# Fitting a minibinder to adenosylcobinamide kinase

The target is adenosylcobinamide kinase from Bacillota, an enzyme of vitamin B12 biosynthesis. The site spans strands near its C-terminal end, together with neighboring loops and helices, and mixes hydrophobic and charged side chains.

Target sequence: MITLVTGGSGSGKSAYAEDVLTGFGDCERIYIATMYPFDEESKKRVERHRRMRAEKKFATIECYTGLKHVQVPKGACVLLECLSNLTANEMFQEDGAKERTVEAVLEGIASLEAQAAELVIVTNEIFSDGIEYDEETRRYQSYLGEINRETARRACQVTEVVYGIPLIYKSRTDKEDRMGETDHETE

The binder is a 67-residue protein whose second and third helices face the target.

Starting binder sequence: NEYKKLFNKEFGGEDEKSLKIAKKVYKRFMRSDPFLRDVLGEEGVKKAFKNHLDTVAENIDKLKKKF

In silico complex, binder last:
Amino acid sequence: MITLVTGGSGSGKSAYAEDVLTGFGDCERIYIATMYPFDEESKKRVERHRRMRAEKKFATIECYTGLKHVQVPKGACVLLECLSNLTANEMFQEDGAKERTVEAVLEGIASLEAQAAELVIVTNEIFSDGIEYDEETRRYQSYLGEINRETARRACQVTEVVYGIPLIYKSRTDKEDRMGETDHETE
Amino acid sequence: NEYKKLFNKEFGGEDEKSLKIAKKVYKRFMRSDPFLRDVLGEEGVKKAFKNHLDTVAENIDKLKKKF
């Protein structure tokens, strides 16, 4: 099942996503890191965060492109952070999917969904900021927007974190209601 | 316009600081509305907005500390 977490930089979305994942209980916890550490300071930050997550029993997999090739233990609880970095990597890194970025990312999400018991995905803000950008930036926003929309459609929960407050737009109860009545009721 | 009616019903008698905070969160929801209509459909967005208002009201004191 997929939980999609959105929000701005500094919104508390990463902390919320970790809380959601640890709340699933004693499944094997996998963190998929998508941000490439380009310099020595970034490498030190990544290692610090890896150690902090290990204390919560997360194992870290680094994936910058080619998400469909990632293997996780069957029934793992997976935290994918984040679609924004992954989309940029696929568009702009030499080994990225380029014009096939949307398909490549969505195939990776489908692959993880098939392997994981629970999949929590972090993404950027889901709205336009109204700022005019150059063509390449607009293309990035278009690709990421489509990825966010398709992921939200597949998700059983969609939450935006605003000022540390989770605002649930789509909940697991809503999905259950759409699937119909429980088996215990008679007609 | 229908959203504005629901917002005013929930927050129309609130103090100035609470109303200011609620308006900021309302404006963020309005920017997300086209995305949410595409994902949830029209009835789903109305439900999400009502839940959104309730969540803001429940957390207004916490939000005041952050503003």

All structures and outcomes here are computed rather than measured, with each effect judged by comparing predicted interfaces. Every variant is made from the incumbent, the best design so far, and compared with it. Replacements are always in the binder.

## Along the target's strands and loops

What does K62→Y do in helix 3? Predicted affinity stays about the same, and the starting design remains the incumbent. Both lysine and tyrosine rest against target I165, so the ring seems to offer little beyond lysine's hydrocarbon stem. Binder H52 also gains a hydrogen bond to the backbone of target I168 and contact with target Y169, without evident benefit.

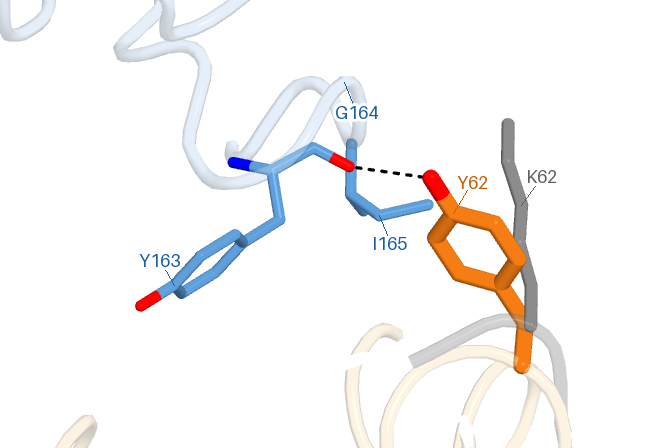
K62→Y beside target Y163, G164 and I165, with the old side chain gray, the new one orange and target residues blue. Here and below, any dashes link polar atoms that lie close in one sampled model; some don't hold up in repeat predictions, and the text doesn't count them.

How do S32→D, L36→W and V39→Q in helix 2 fare together with N59→V in helix 3? The variant comes out far behind in the prediction and is dropped. In the incumbent, S32 meets target I126, L36 meets target Y169, V39 lies against target R149, A152 and R153, and N59 touches target I165. The variant cannot be placed reliably on the target. Added charge, polarity or bulk at largely nonpolar contacts could be responsible, but no single replacement can be blamed.

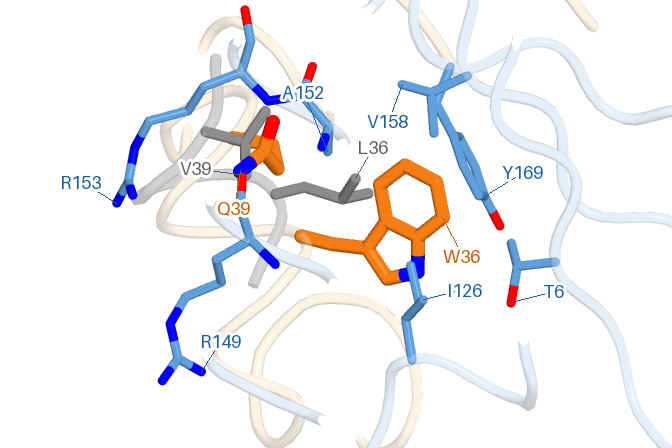
V39→Q and L36→W overlaid on the earlier design's pose, near target I126, R149, A152, R153 and Y169.

What follows from V25→M in helix 2? Predicted affinity increases greatly, and this variant becomes the incumbent. Valine only grazes target L167, whereas methionine settles against target V162 and Y163. Its longer, flexible side chain probably reaches a hydrophobic surface that short, branched valine cannot cover.

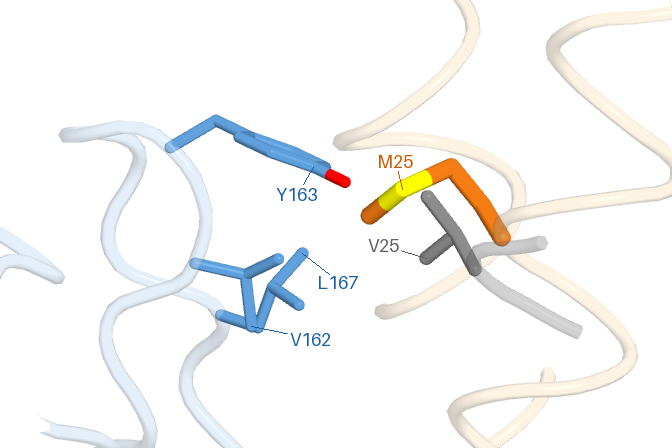
V25→M with target V162, Y163 and L167.

## The face of helix 2

How does D38→W compare? It is strongly disfavored by the calculation, so D38 stays. Aspartate forms salt bridges with target R149 and R153, which sit one helical turn apart. Tryptophan still lies against both arginines but cannot balance their positive charge, the likely reason for the loss. A new salt bridge from binder K47 to target E176 does not make up the difference.

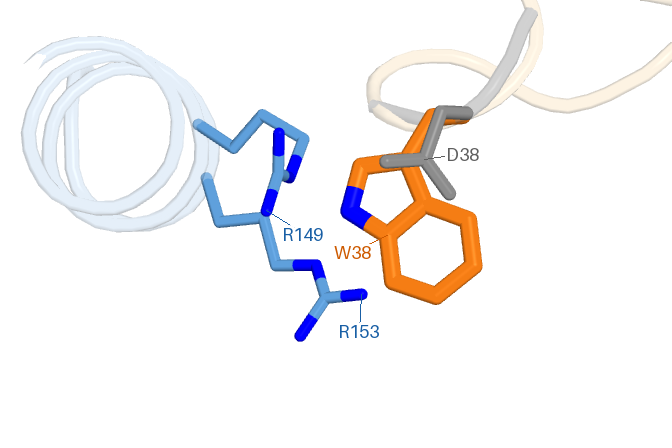
D38→W with target R149 and R153.

What happens with M25→S? Predicted affinity decreases sharply, and the incumbent keeps its methionine. The contacts with target V162 and Y163 disappear, and the small, polar serine finds no lasting partner. Taken with the valine result, this suggests that position 25 needs a nonpolar side chain long enough to reach the target.

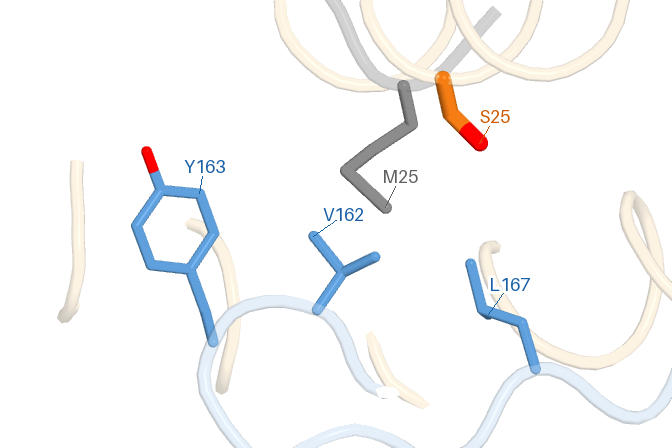
M25→S with target V162, Y163 and L167.

What is the effect of L40→E? By the model, the variant is much less likely to bind, and it is set aside. Leucine leans on target K170, while with glutamate the binder has no dependable placement. A nearby lysine might seem to invite an acid, but most of its side chain is hydrocarbon. Leucine may be covering that portion, where a charge would be costly to bury.

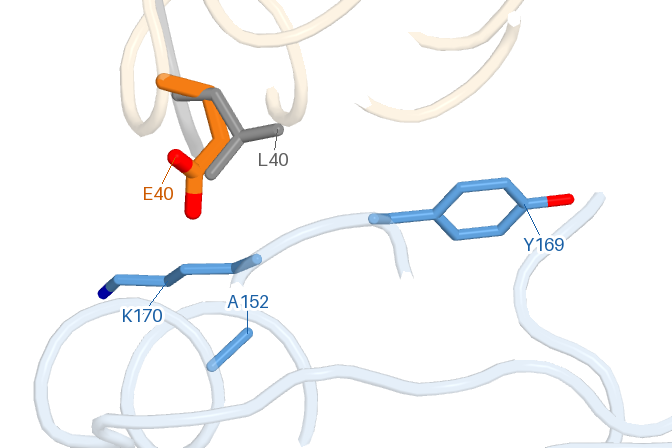
L40→E overlaid on the earlier design's pose, with target A152, Y169 and K170.

How does S32→M fare? It is predicted to improve binding and joins the incumbent. Serine touches only target I126; methionine keeps that contact and extends to target E160 and Y169. It plausibly fills space between the target's loop and strands, bending to fit an aliphatic side chain and an aromatic ring at once.

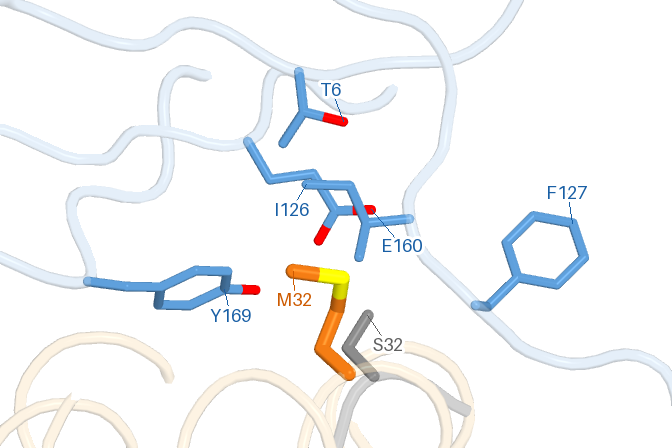
S32→M with target I126, F127, E160 and Y169.

## The contact surface and the scaffold around it

What comes of combining L6→P and K9→R in helix 1, F29→V in helix 2 and L63→G in helix 3? The set is predicted to impair binding severely and is discarded. In the incumbent, F29 presses on target Y169 and L63 on target Y163 and I165, while L6 and K9 have no regular target partners. The variant's position on the target is uncertain. Smaller side chains remove hydrophobic surface, and proline and glycine tend to destabilize helices, so the interface, the fold or both may suffer.

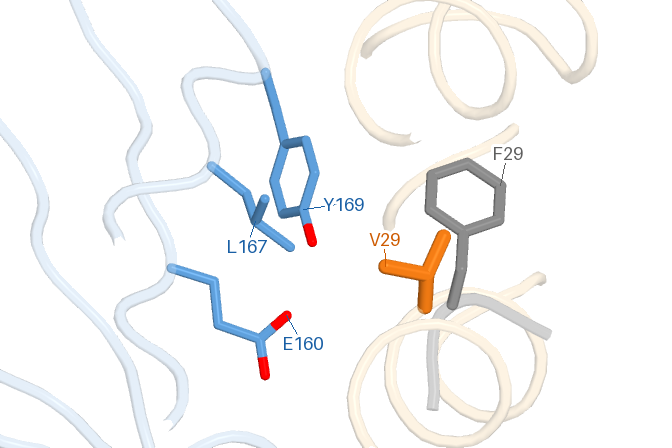
F29→V with target E160, L167 and Y169.

What about E10→K in helix 1, I21→V in helix 2, and H52→T and K66→H in helix 3? This variant comes out ahead in the prediction, and all four replacements carry forward. Positions 10 and 21 have no stable target contact before or after. Position 52 still just brushes target L167 and Y169, and position 66 still rests on target Y163. Binder M25 even loses its contact with that tyrosine. The contacts do not explain the gain, and the credit belongs to the set.

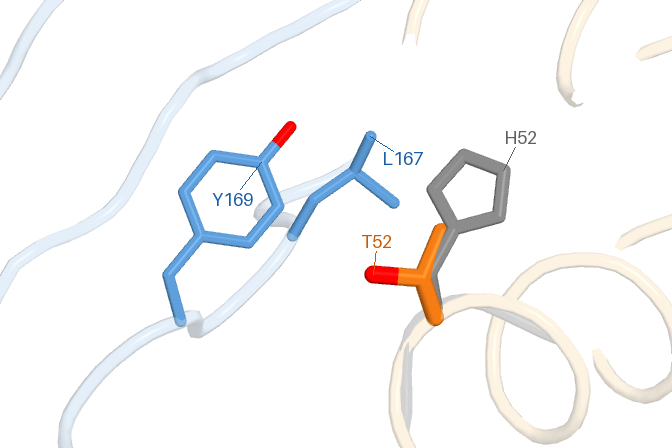
H52→T with target L167 and Y169.

What does R28→H do in helix 2? The calculation shows no clear preference, so R28 stays. Arginine forms a salt bridge with target E160 and lies against target V162. Histidine keeps both partners, now hydrogen bonding to the glutamate, and also touches target F127. These contacts may roughly repay the lost salt bridge.

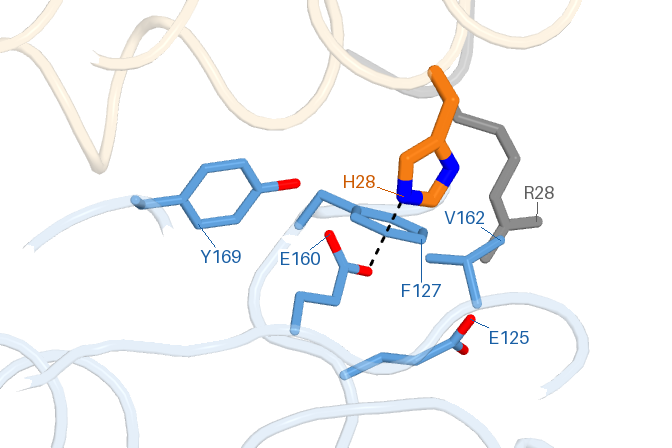
R28→H with target F127, E160 and V162.

How does K17→F, earlier in helix 2, compare? Predicted affinity is essentially unchanged, and the incumbent stands. Neither side chain engages the target consistently, so the added hydrophobic ring presumably has no target surface to cover.

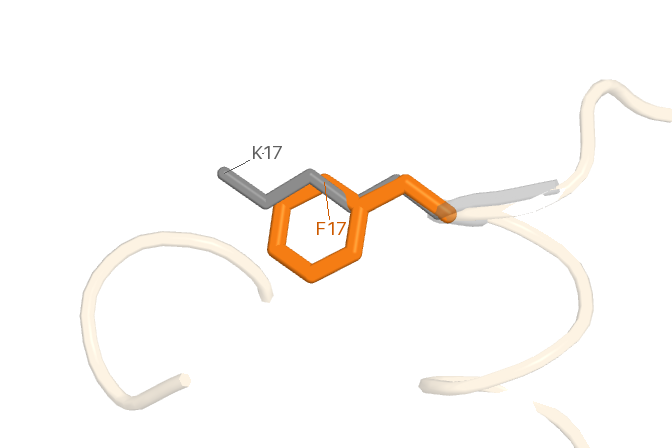
K17→F, with no target residue near enough to be drawn.

What happens when K5→E reverses a charge in helix 1? The variant finishes about level in the prediction and is not adopted. Neither residue holds a contact with the target, which probably explains why either charge is tolerated.

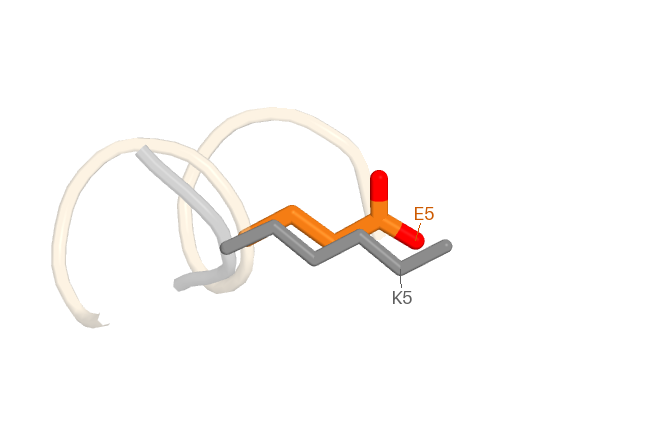
K5→E, with no target residue close enough to appear.

## Around target Y169 and the nearby helices

What is the effect of A48→M in helix 3? The calculation strongly disfavors it, and alanine is retained. Both residues sit against target Y169, so the contacts alone do not account for the loss. One possibility is that the helix approaches the tyrosine so closely that a longer side chain crowds it.

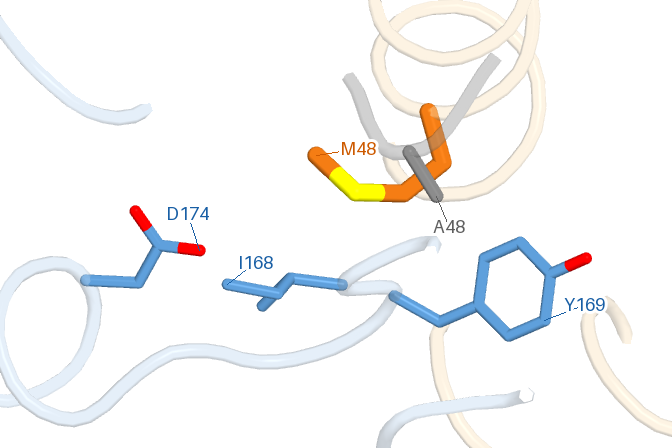
A48→M with target I168, Y169 and D174.

How does R28→L in helix 2 fare alongside K47→H, A48→F and H66→F in helix 3? Predicted affinity decreases steeply, and none is kept. In the incumbent, R28 pairs with target E160, K47 pairs with target D174 and D177, A48 meets target Y169, and H66 meets target Y163. No trustworthy arrangement of the complex emerges for the variant. Bulk at position 48 would fit the methionine result, but the loss of charge pairs could also contribute, and these effects cannot be separated.

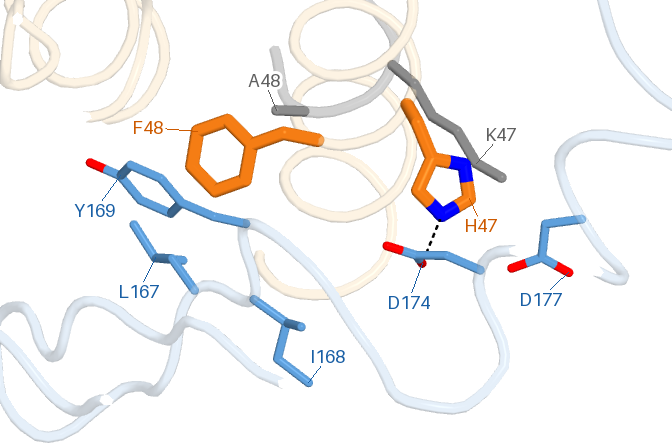
A48→F and K47→H with target L167, I168, Y169, D174 and D177.

What follows from V39→L in helix 2? By the model, binding is about as likely as before, so valine stays. Both side chains contact target A152 and R153. Nearby, binder F35 loses touch with target N148, and binder D38 loses its salt bridge to target R149. Leucine appears to fit, though perhaps by nudging its neighbors.

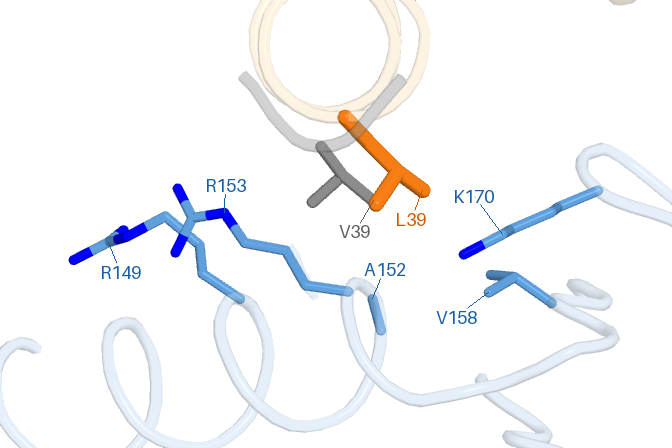
V39→L with target R149, A152, R153, V158 and K170.

## The interface as a whole

The best design carries V25→M and S32→M, plus the jointly introduced E10→K, I21→V, H52→T and K66→H. It comes out far ahead of the start in the prediction, and its interface is modelled with confidence.

Final binder sequence: NEYKKLFNKKFGGEDEKSLKVAKKMYKRFMRMDPFLRDVLGEEGVKKAFKNTLDTVAENIDKLKKHF

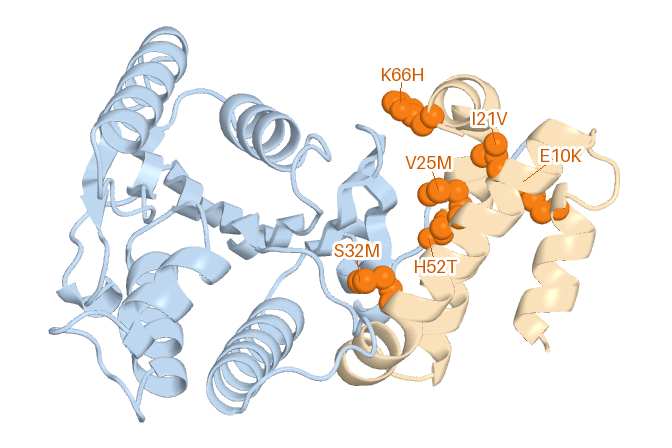
The final complex, with the target pale blue, the binder pale orange and side chains that differ from the start as orange spheres.

The predictions favor long, flexible, nonpolar side chains at binder positions 25 and 32, reaching target V162 from the first and target I126, E160 and Y169 from the second. They also favor an acid at position 38, facing target R149 and R153, leucine at 40 against target K170, and a small residue at 48 beside target Y169. Position 28 accepts arginine or histidine, 39 valine or leucine, and 62 lysine or tyrosine.

Other modelled contacts are not tested singly. Binder F29 and L36 cover target Y169, binder F35 spans target I126 and the helix around target A152, and binder K47 pairs with target D174 and D177. Binder L63, H66 and F67 gather around target Y163.

The predictions argue against a short side chain at 25, trading the acid at 38 for an aromatic ring, glutamate at 40 and bulk at 48. Proline or glycine within the helices also merits caution, although that evidence comes only from combined replacements.